# Substitutions in a minibinder against a Sphingomonas serralysin-domain protein

The target is the peptidase M10 serralysin C-terminal domain-containing protein of Sphingomonas sp. NBWT7.

Target sequence: MNGGSGNDTLLSSSGGGITRGGDGNDTIRGYGLVLGDAGSDTFVYDATSSYSGATIGDFTRGEDKMDLSALDIDYNNLSFIRAENYLVVFVVDDAGNYTGQGFAAKDVPFLLESDFLF

Starting binder sequence: DPERERSLESRREVRRSLERLLRLARKQGGKNSPAGRNFRFFIDLLEEMSEDEREVAREALKEWEKLQ

Structure prediction before any mutation:
């Protein structure tokens, strides 16, 4: 799926595949590999998806945002695991136990609170 | 070798995380639970990495197949 130019809102389909925002400031929901391409993009994690987990392939800190507002959590509910060139993010409860939700960012060494919308 | 040591520690952390997800998936109802889906997501991610991480994925996939 490719949004092309302009500010688009994209919802990736089931079954995986690649979703691209294209040029412009895009809002992208989905699972599988998602790419914002050029612009200030917002990657939305939709916990209602049956196939949770998305890999953001080109997140740019200071330009893009990860929108976790649908999850009703804050930064302290995130656990980060580095695996080669991926930063894997799992949601934890206030006691630090995994809740079962997660996603990943490729080629991103770290994420700070300012990289998210809660 | 500091790079080798960091790689070994990273793989240990990955294995611990997979074990936590696997245990949670069993409690949540298996493959179609949130933890089960993220366990499989992590397997698929590791399969895109180097051979050492792909071996971790193959081991984890065997446990995936045992989930209800």
């Amino acid at each position: 799926m490719n949004g092309g130019s302009g500010n688009d809102t994209l919802l990736s389909s089931s079954g995986g595949g690649i979703t691209r925002g294209g040029d412009g400031n895009d809002t992208i929901r989905g699972y599988g590999l998602v790419l914002g391409d050029a612009g200030s993009d917002t990657f939305v994690y939709d916990a209602t998806s049956s196939y949770s987990g998305a890999t953001i392939g080109d997140f740019t800190r200071g330009e893009d945002k990860m929108d976790l507002s649908a999850l009703d959590i804050d930064y302290n509910n995130l656990s980060f695991i580095r695996a080669e060139n991926y930063l894997v993010v799992f949601v934890v409860d206030d006691a630090g136990n995994y809740t079962g939700q997660g996603f990943a960012a490729k080629d991103v060494p770290f994420l700070l609170e300012s990289d998210f919308l809660f | 070798d500091p790079e080798r040591e960091r790689s070994l520690e990273s793989r240990r952390e990955v294995r611990r995380s997979l074990e936590r997800l696997l245990r949670l998936a069993r409690k949540q109802g298996g493959k179609n639970s949130p933890a089960g889906r993220n366990f499989r997501f992590f397997i698929d991610l590791l399969e895109e990495m180097s051979e050492d991480e792909r071996e971790v994925a193959r081991e984890a996939l065997k446990e995936w197949e045992k989930l209800q």

All structures and binding outcomes here are computed predictions, with no affinity measurements behind them.

## Leu45 to Ile

In this binder, Leu45 to Ile reduces predicted binding. On the binder's second helix, leucine rests against target Tyr86, and isoleucine keeps that contact while also reaching Ala104. Elsewhere, binder Asn38 and Phe42 gain contacts, but Ser17 stops packing against target Tyr98. These mixed changes do not clearly explain the decline, and the starting design remains the running best.

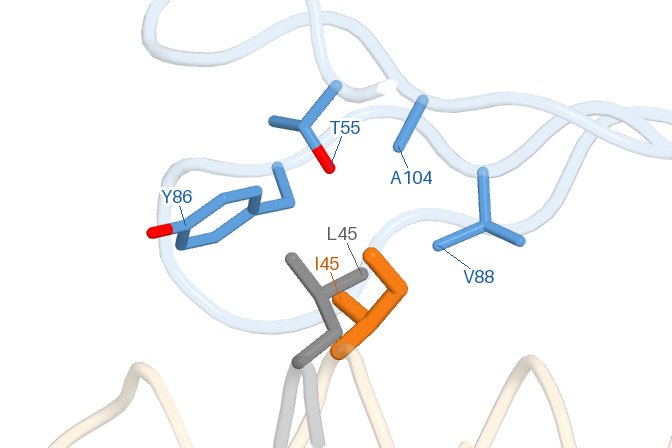
Leu45 to Ile near target Tyr86, Val88 and Ala104, with the old side chain gray, the new one orange and target residues blue. In every panel, a dashed line is a polar contact in that particular model; some don't hold up in repeat predictions, and the text doesn't count them.

## Leu45 to Asn

Once Leu45 to Asn is introduced, the predicted interaction weakens sharply, and no reliable binding arrangement emerges. A polar amide is probably a poor replacement for the hydrocarbon that lies against the ring of target Tyr86. Leucine stays.

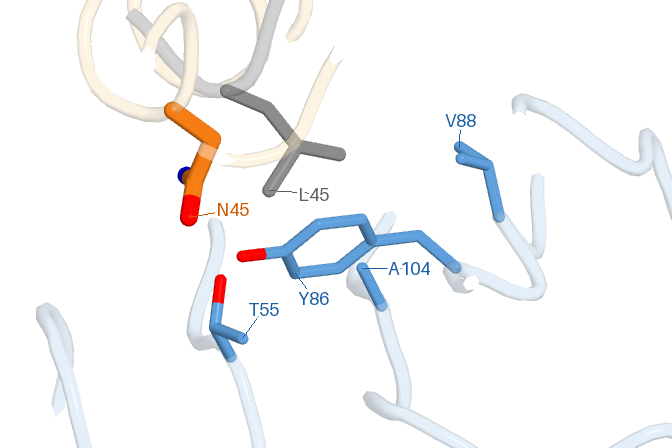
Leu45 to Asn, overlaid on the earlier pose, near target Tyr86 and Val88.

## Leu21 to Gln, Arg37 to Gln and Phe42 to Gln

These changes seem to hurt predicted binding badly, leaving the mutant without a dependable pose. In the running best, binder Leu21 meets target Phe90 and Tyr98, Phe42 covers Val88 and Phe90, and Arg37 only grazes the target's Ser50 to Ser52 stretch. Making hydrophobic contacts polar is a plausible cause, though no substitution is isolated.

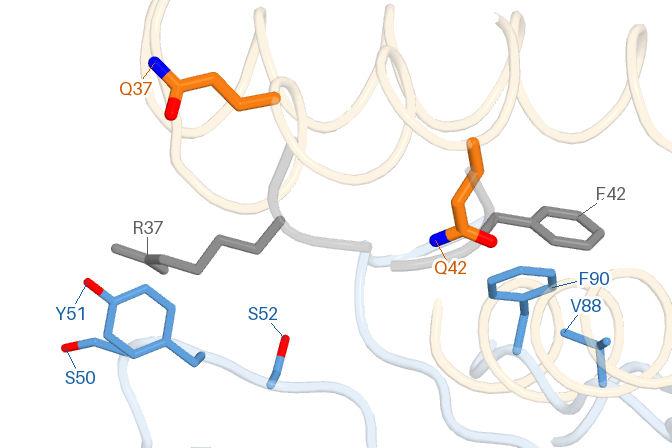
Arg37 to Gln and Phe42 to Gln, overlaid on the earlier pose, near target Tyr51, Val88 and Phe90.

## Glu13 to Ala, Glu48 to Asp and Glu53 to Asp

This mutant is set against the running best, and its predicted binding is far inferior, with no trustworthy placement. Binder Glu13 normally touches target Ile81, Glu48 brushes Tyr86, and Glu53 sits near the like-charged Glu84. Shortening these side chains may sacrifice packing while keeping that repulsion, and aspartate also suits helices less well.

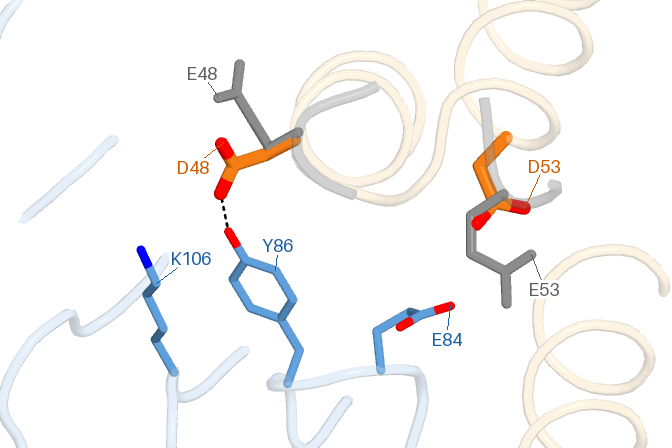
Glu48 to Asp and Glu53 to Asp near target Glu84 and Tyr86.

## Glu19 to Ala

In this binder, Glu19 to Ala does not appreciably alter predicted binding. Neither side chain at this first-helix position makes lasting contact with the target. Binder Asn38 loses its hydrogen bond to the backbone of target Gly100 at no evident cost. The substitution is not retained.

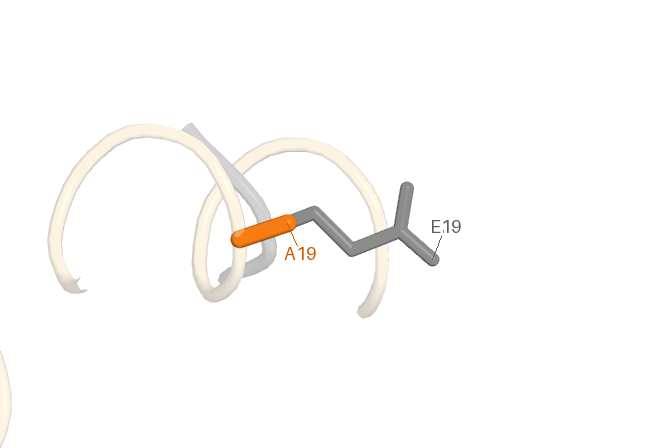
Glu19 to Ala, with no target residue close enough to draw.

## Asn38 to Arg, Leu45 to Trp and Ser50 to Asn

Once these substitutions are introduced, the modelled interaction weakens greatly and the pose becomes uncertain. Binder Asn38 ordinarily lies along target Gly100, Gln101 and Gly102, Leu45 meets Tyr86, and Ser50 hydrogen-bonds to Glu84. Every replacement is larger, so crowding is possible, but it cannot be assigned to one site.

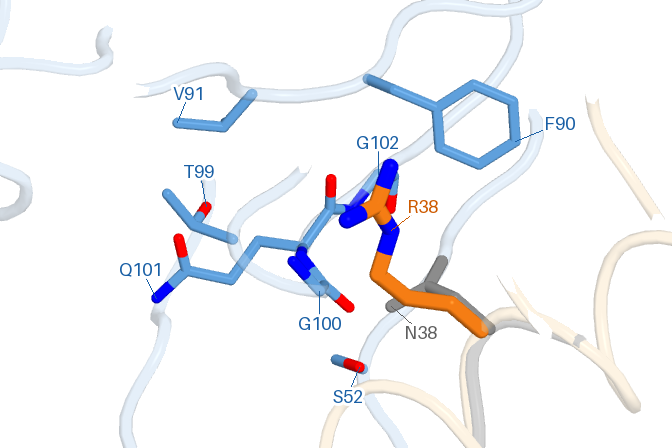
Asn38 to Arg, overlaid on the earlier pose, near target Phe90, Gly100 and Gln101.

## Met49 to Phe

The Met49 to Phe change seems to hurt predicted binding considerably. From the loop after the binder's second helix, both side chains touch target Ala83, Glu84 and Tyr86, so the contacts do not explain the loss. Flexible methionine may fit this surface better than a rigid ring, and it is kept.

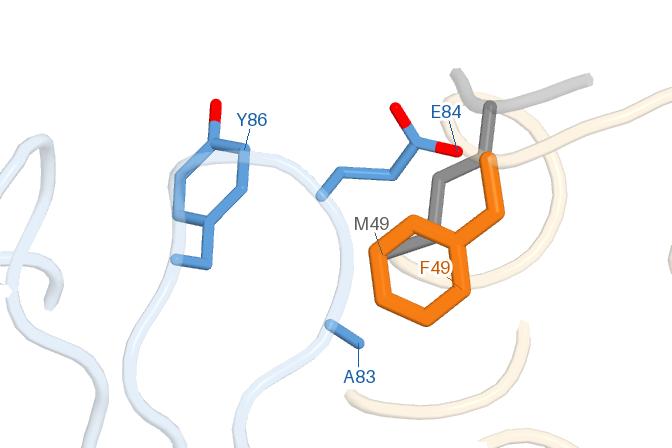
Met49 to Phe near target Ala83, Glu84 and Tyr86, with the old binder overlaid on the new pose.

## Ser17 to Tyr, Arg37 to Lys and Leu45 to Asn

Set against the running best, this mutant is far inferior in predicted binding and cannot be placed with confidence. Binder Ser17 normally touches and hydrogen-bonds to target Tyr98, while Arg37 is peripheral. Since replacing the Tyr86 contact with Asn45 is already damaging alone, little can be concluded about the other substitutions.

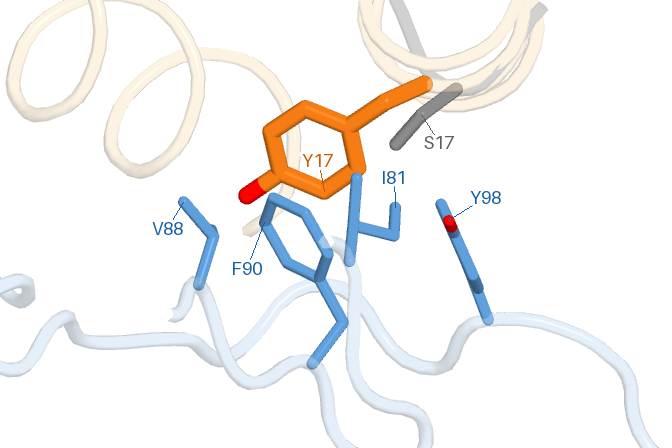
Ser17 to Tyr, overlaid on the earlier pose, near target Phe90 and Tyr98.

## Ser50 to Tyr

In this binder, Ser50 to Tyr greatly reduces predicted binding, and no convincing complex results. The binder's loop serine hydrogen-bonds to target Glu84 through both backbone and side chain. Tyrosine carries its hydroxyl much farther out and probably cannot reproduce that close fit. The starting design is still the running best.

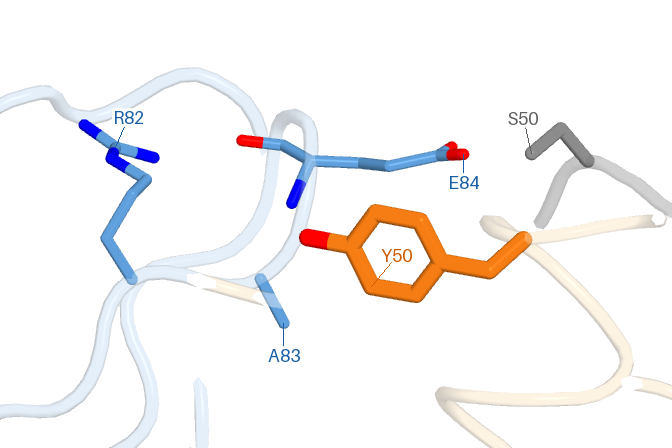
Ser50 to Tyr, overlaid on the earlier pose, near target Arg82, Ala83 and Glu84.

## Ser10 to Glu, Phe42 to Leu and Leu45 to Ile

Once these substitutions are introduced, the predicted interaction strengthens, and the mutant becomes the running best. On the binder's first helix, Glu10 trades serine's hydrogen bond to the backbone of target Arg82 for packing against that residue, whose charge complements its own. Leu42 keeps target Phe90 but releases Val88, which Ile45 now touches along with Tyr86 and Ala104.

Binder Phe41 also reaches target Val88, and Asn38 reaches Phe90, while Ser17 loses Tyr98 and Leu21 loses Phe90. Because Ile45 is unfavorable alone, its effect may depend on context, perhaps on room left by the smaller Leu42. No single substitution can be credited.

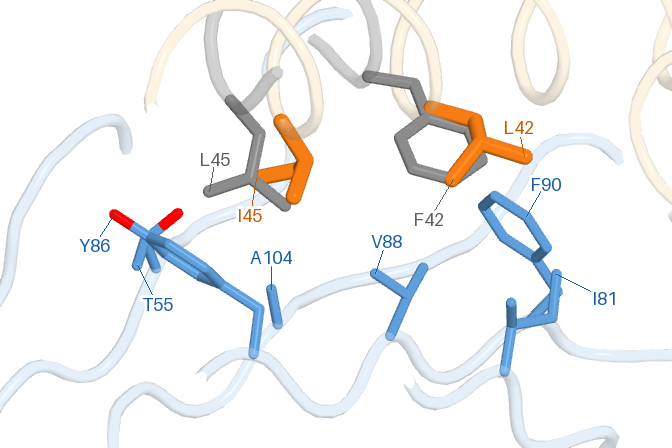
Leu45 to Ile and Phe42 to Leu near target Tyr86, Val88, Phe90 and Ala104.

## Glu10 to Ser, Arg37 to Lys and Asn38 to Gln

These changes seem to hurt predicted binding severely and are not kept. Binder Ser10 recovers its hydrogen bond to the backbone of target Arg82, and Lys37 exchanges packing against Tyr51 for a bond to the backbone of target Ser50. Gln38 keeps asparagine's contacts, adding target Tyr98 and a bond to the Gln101 backbone. The extra hydrogen bonds bring no net benefit, and the contacts leave the loss unexplained.

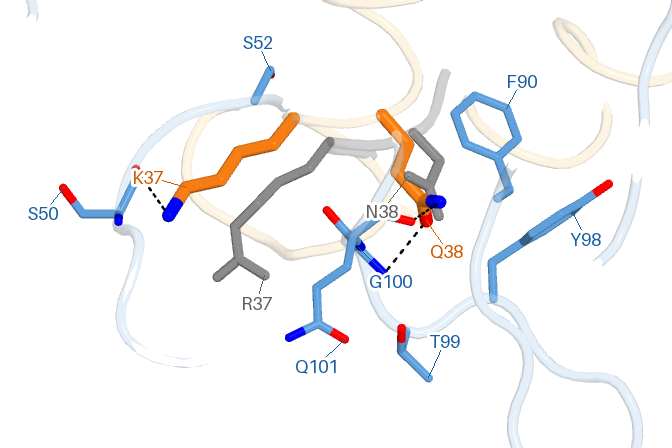
Asn38 to Gln and Arg37 to Lys near target Ser50, Tyr98, Gly100 and Gln101.

## Glu53 to Phe

The Glu53 to Phe mutant is set against the running best, and its predicted binding is superior, so it is carried forward. Glutamate on the binder's third helix only skims target Glu84, whereas phenylalanine lies against both Ala83 and Glu84. The gain plausibly comes from removing a like charge and adding nonpolar surface. Binder Glu10 also gains a hydrogen bond to the target's Glu84 backbone, while Val14 and Glu48 lose packing.

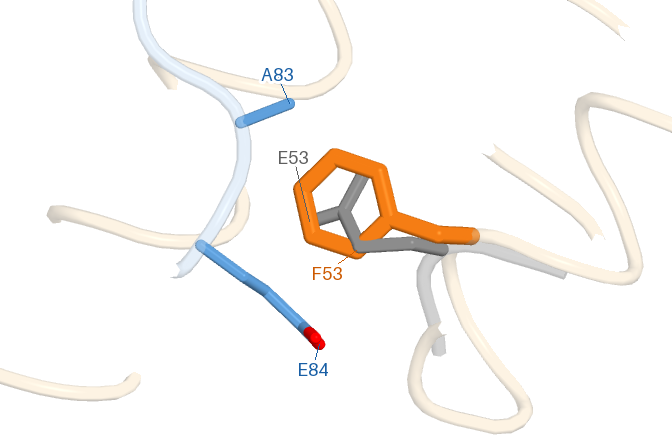
Glu53 to Phe near target Ala83 and Glu84.

## Glu3 to Pro, Leu8 to Glu and Leu24 to Asp

In this binder, these substitutions leave predicted binding essentially unaltered and are not adopted. Binder positions 3 and 8 have no persistent target contact before or after. Leu24 rests against target Tyr98 and Thr99, whereas aspartate merely grazes Tyr98, suggesting that this packing is dispensable here.

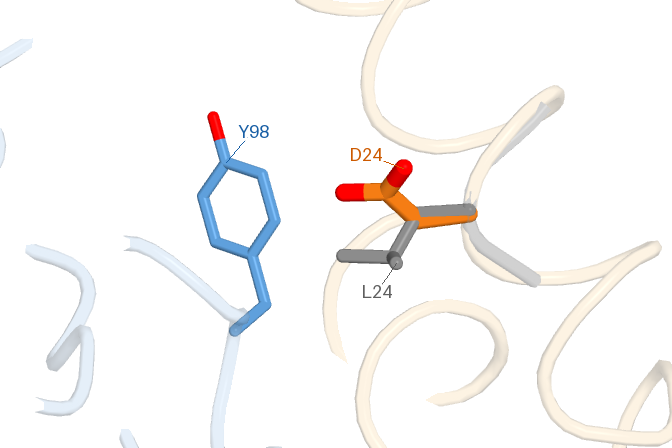
Leu24 to Asp near target Tyr98, with the old binder overlaid on the new pose.

## Ile45 to Ala

Once Ile45 to Ala is introduced, the predicted interaction weakens markedly. The binder adopts a different pose, with position 45 against target Phe110 instead of Tyr86. A methyl group is probably too small to anchor the helix at its former site. Isoleucine stays.

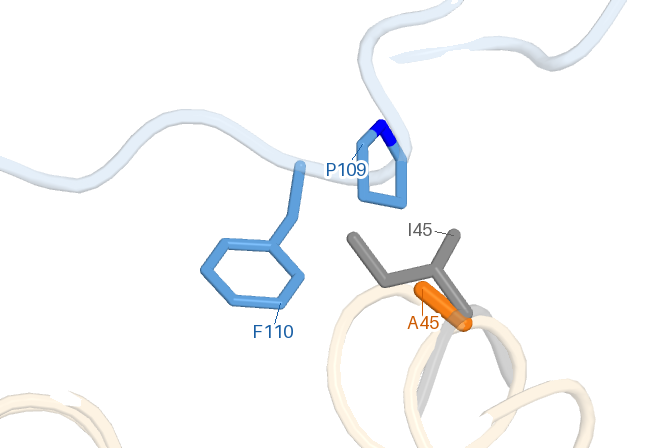
Ile45 to Ala near target Pro109 and Phe110, with the old binder overlaid on the new pose.

## Asp1 to Gly

The Asp1 to Gly change seems to do nothing to predicted binding. The binder's first residue makes no sustained target contact in either form, and aspartate is kept.

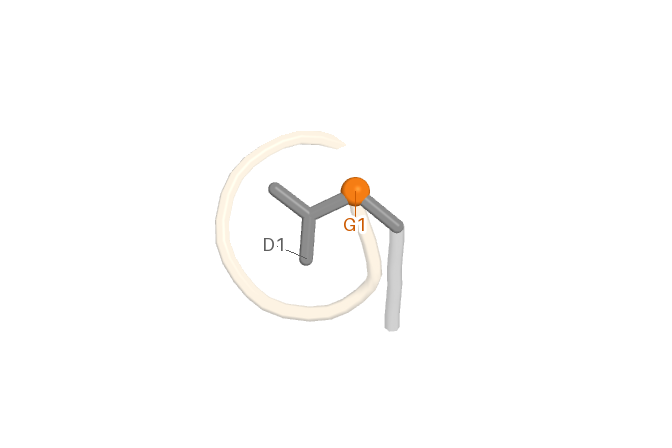
Asp1 to Gly, with no target residue close enough to draw.

## Phe53 to Tyr

Set against the running best, the Phe53 to Tyr mutant is practically indistinguishable in predicted binding. Both rings contact target Ala83 and Glu84, suggesting that the uncharged aromatic surface matters and the hydroxyl adds little. Phenylalanine remains.

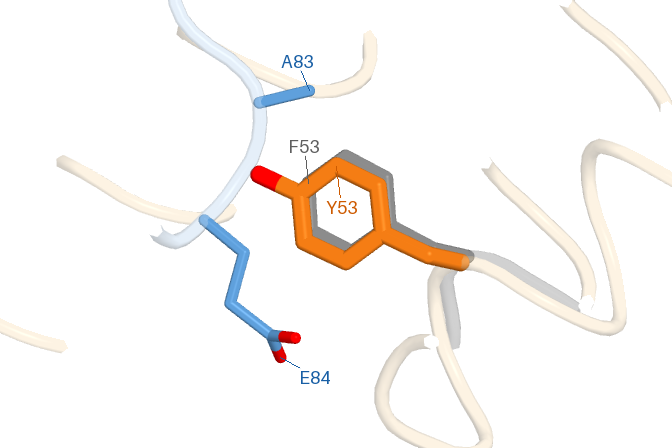
Phe53 to Tyr near target Ala83 and Glu84.

## Val14 to Tyr, Leu24 to Gln and Pro34 to Met

In this binder, these substitutions greatly reduce predicted binding. Binder Tyr14 presses against target Ile81 and Ala83, which valine only brushes. Gln24 gives up Thr99 but hydrogen-bonds to the Tyr98 backbone, and Met34 extends proline's Gly100 contact to Gln101. Meanwhile, binder Glu10 loses its bond to target Glu84 and Arg37 leaves Tyr51. The larger side chains may unsettle the fit, but the cause is unresolved.

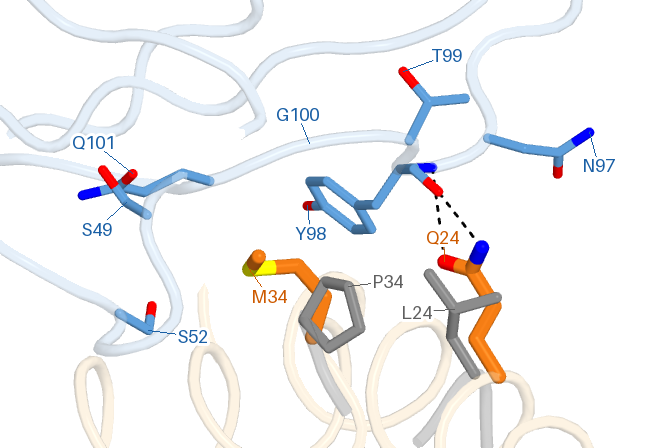
Leu24 to Gln and Pro34 to Met near target Tyr98, Thr99, Gly100 and Gln101.

## Leu42 to Pro

Once Leu42 to Pro is introduced, the predicted interaction weakens substantially. Leucine touches target Val88 in the running best, whereas proline touches Phe90, and binder Arg37 loses target Tyr51. Lacking a backbone amide hydrogen, proline probably distorts the second helix. Leucine is retained.

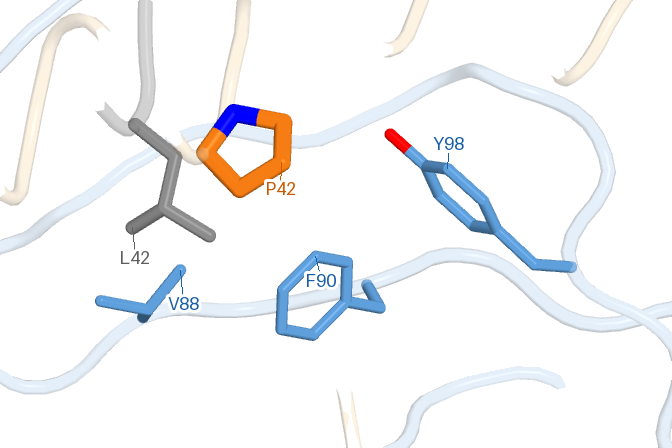
Leu42 to Pro near target Val88, Phe90 and Tyr98.

## The final design and what the target asks of a binder

The best design overall carries Ser10 to Glu, Phe42 to Leu, Leu45 to Ile and Glu53 to Phe. It is predicted to bind far better than the starting design, with a confidently modelled interface.

Final binder sequence: DPERERSLEERREVRRSLERLLRLARKQGGKNSPAGRNFRFLIDILEEMSEDFREVAREALKEWEKLQ

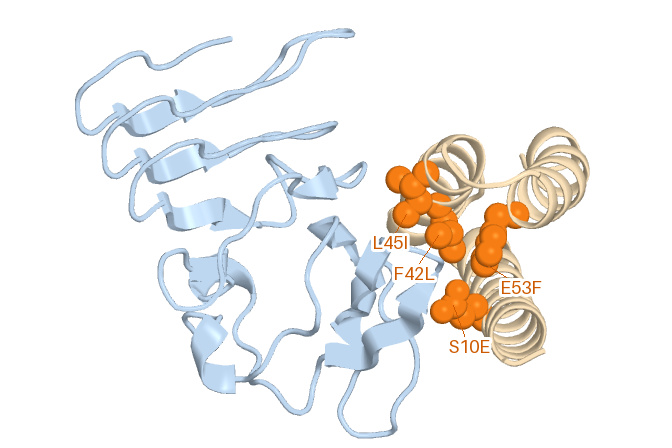
The final complex, with the target pale blue, the binder pale orange and side chains that differ from the start as orange spheres.

The predictions favor a hydrophobic core against the target's strands. Binder Leu21 meets target Phe90 and Tyr98, Phe41 spans Ser52 to Ala54 together with Phe103 and Ala104, Leu42 meets Val88, and Ile45 meets Tyr86. Position 45 appears to need a medium-sized aliphatic side chain, with isoleucine favored only alongside Glu10 and Leu42.

Around target Arg82 to Glu84, the favored binder has glutamate at 10, flexible methionine at 49, a small hydrogen-bonding serine at 50 and an uncharged aromatic ring at 53. Along the target's Tyr98 to Gly100 loop, it keeps Ser17, Gln28 and Asn38 as hydrogen-bond partners, although none is tested alone. Binder positions 1, 3, 8, 19 and 24 appear tolerant of change.

The predictions argue against asparagine or alanine at binder position 45, proline at 42, rings at 49 or 50, and an acid at 53 beside target Glu84. Added contacts alone are a poor guide, since several mutants gain them and are still predicted to bind less well.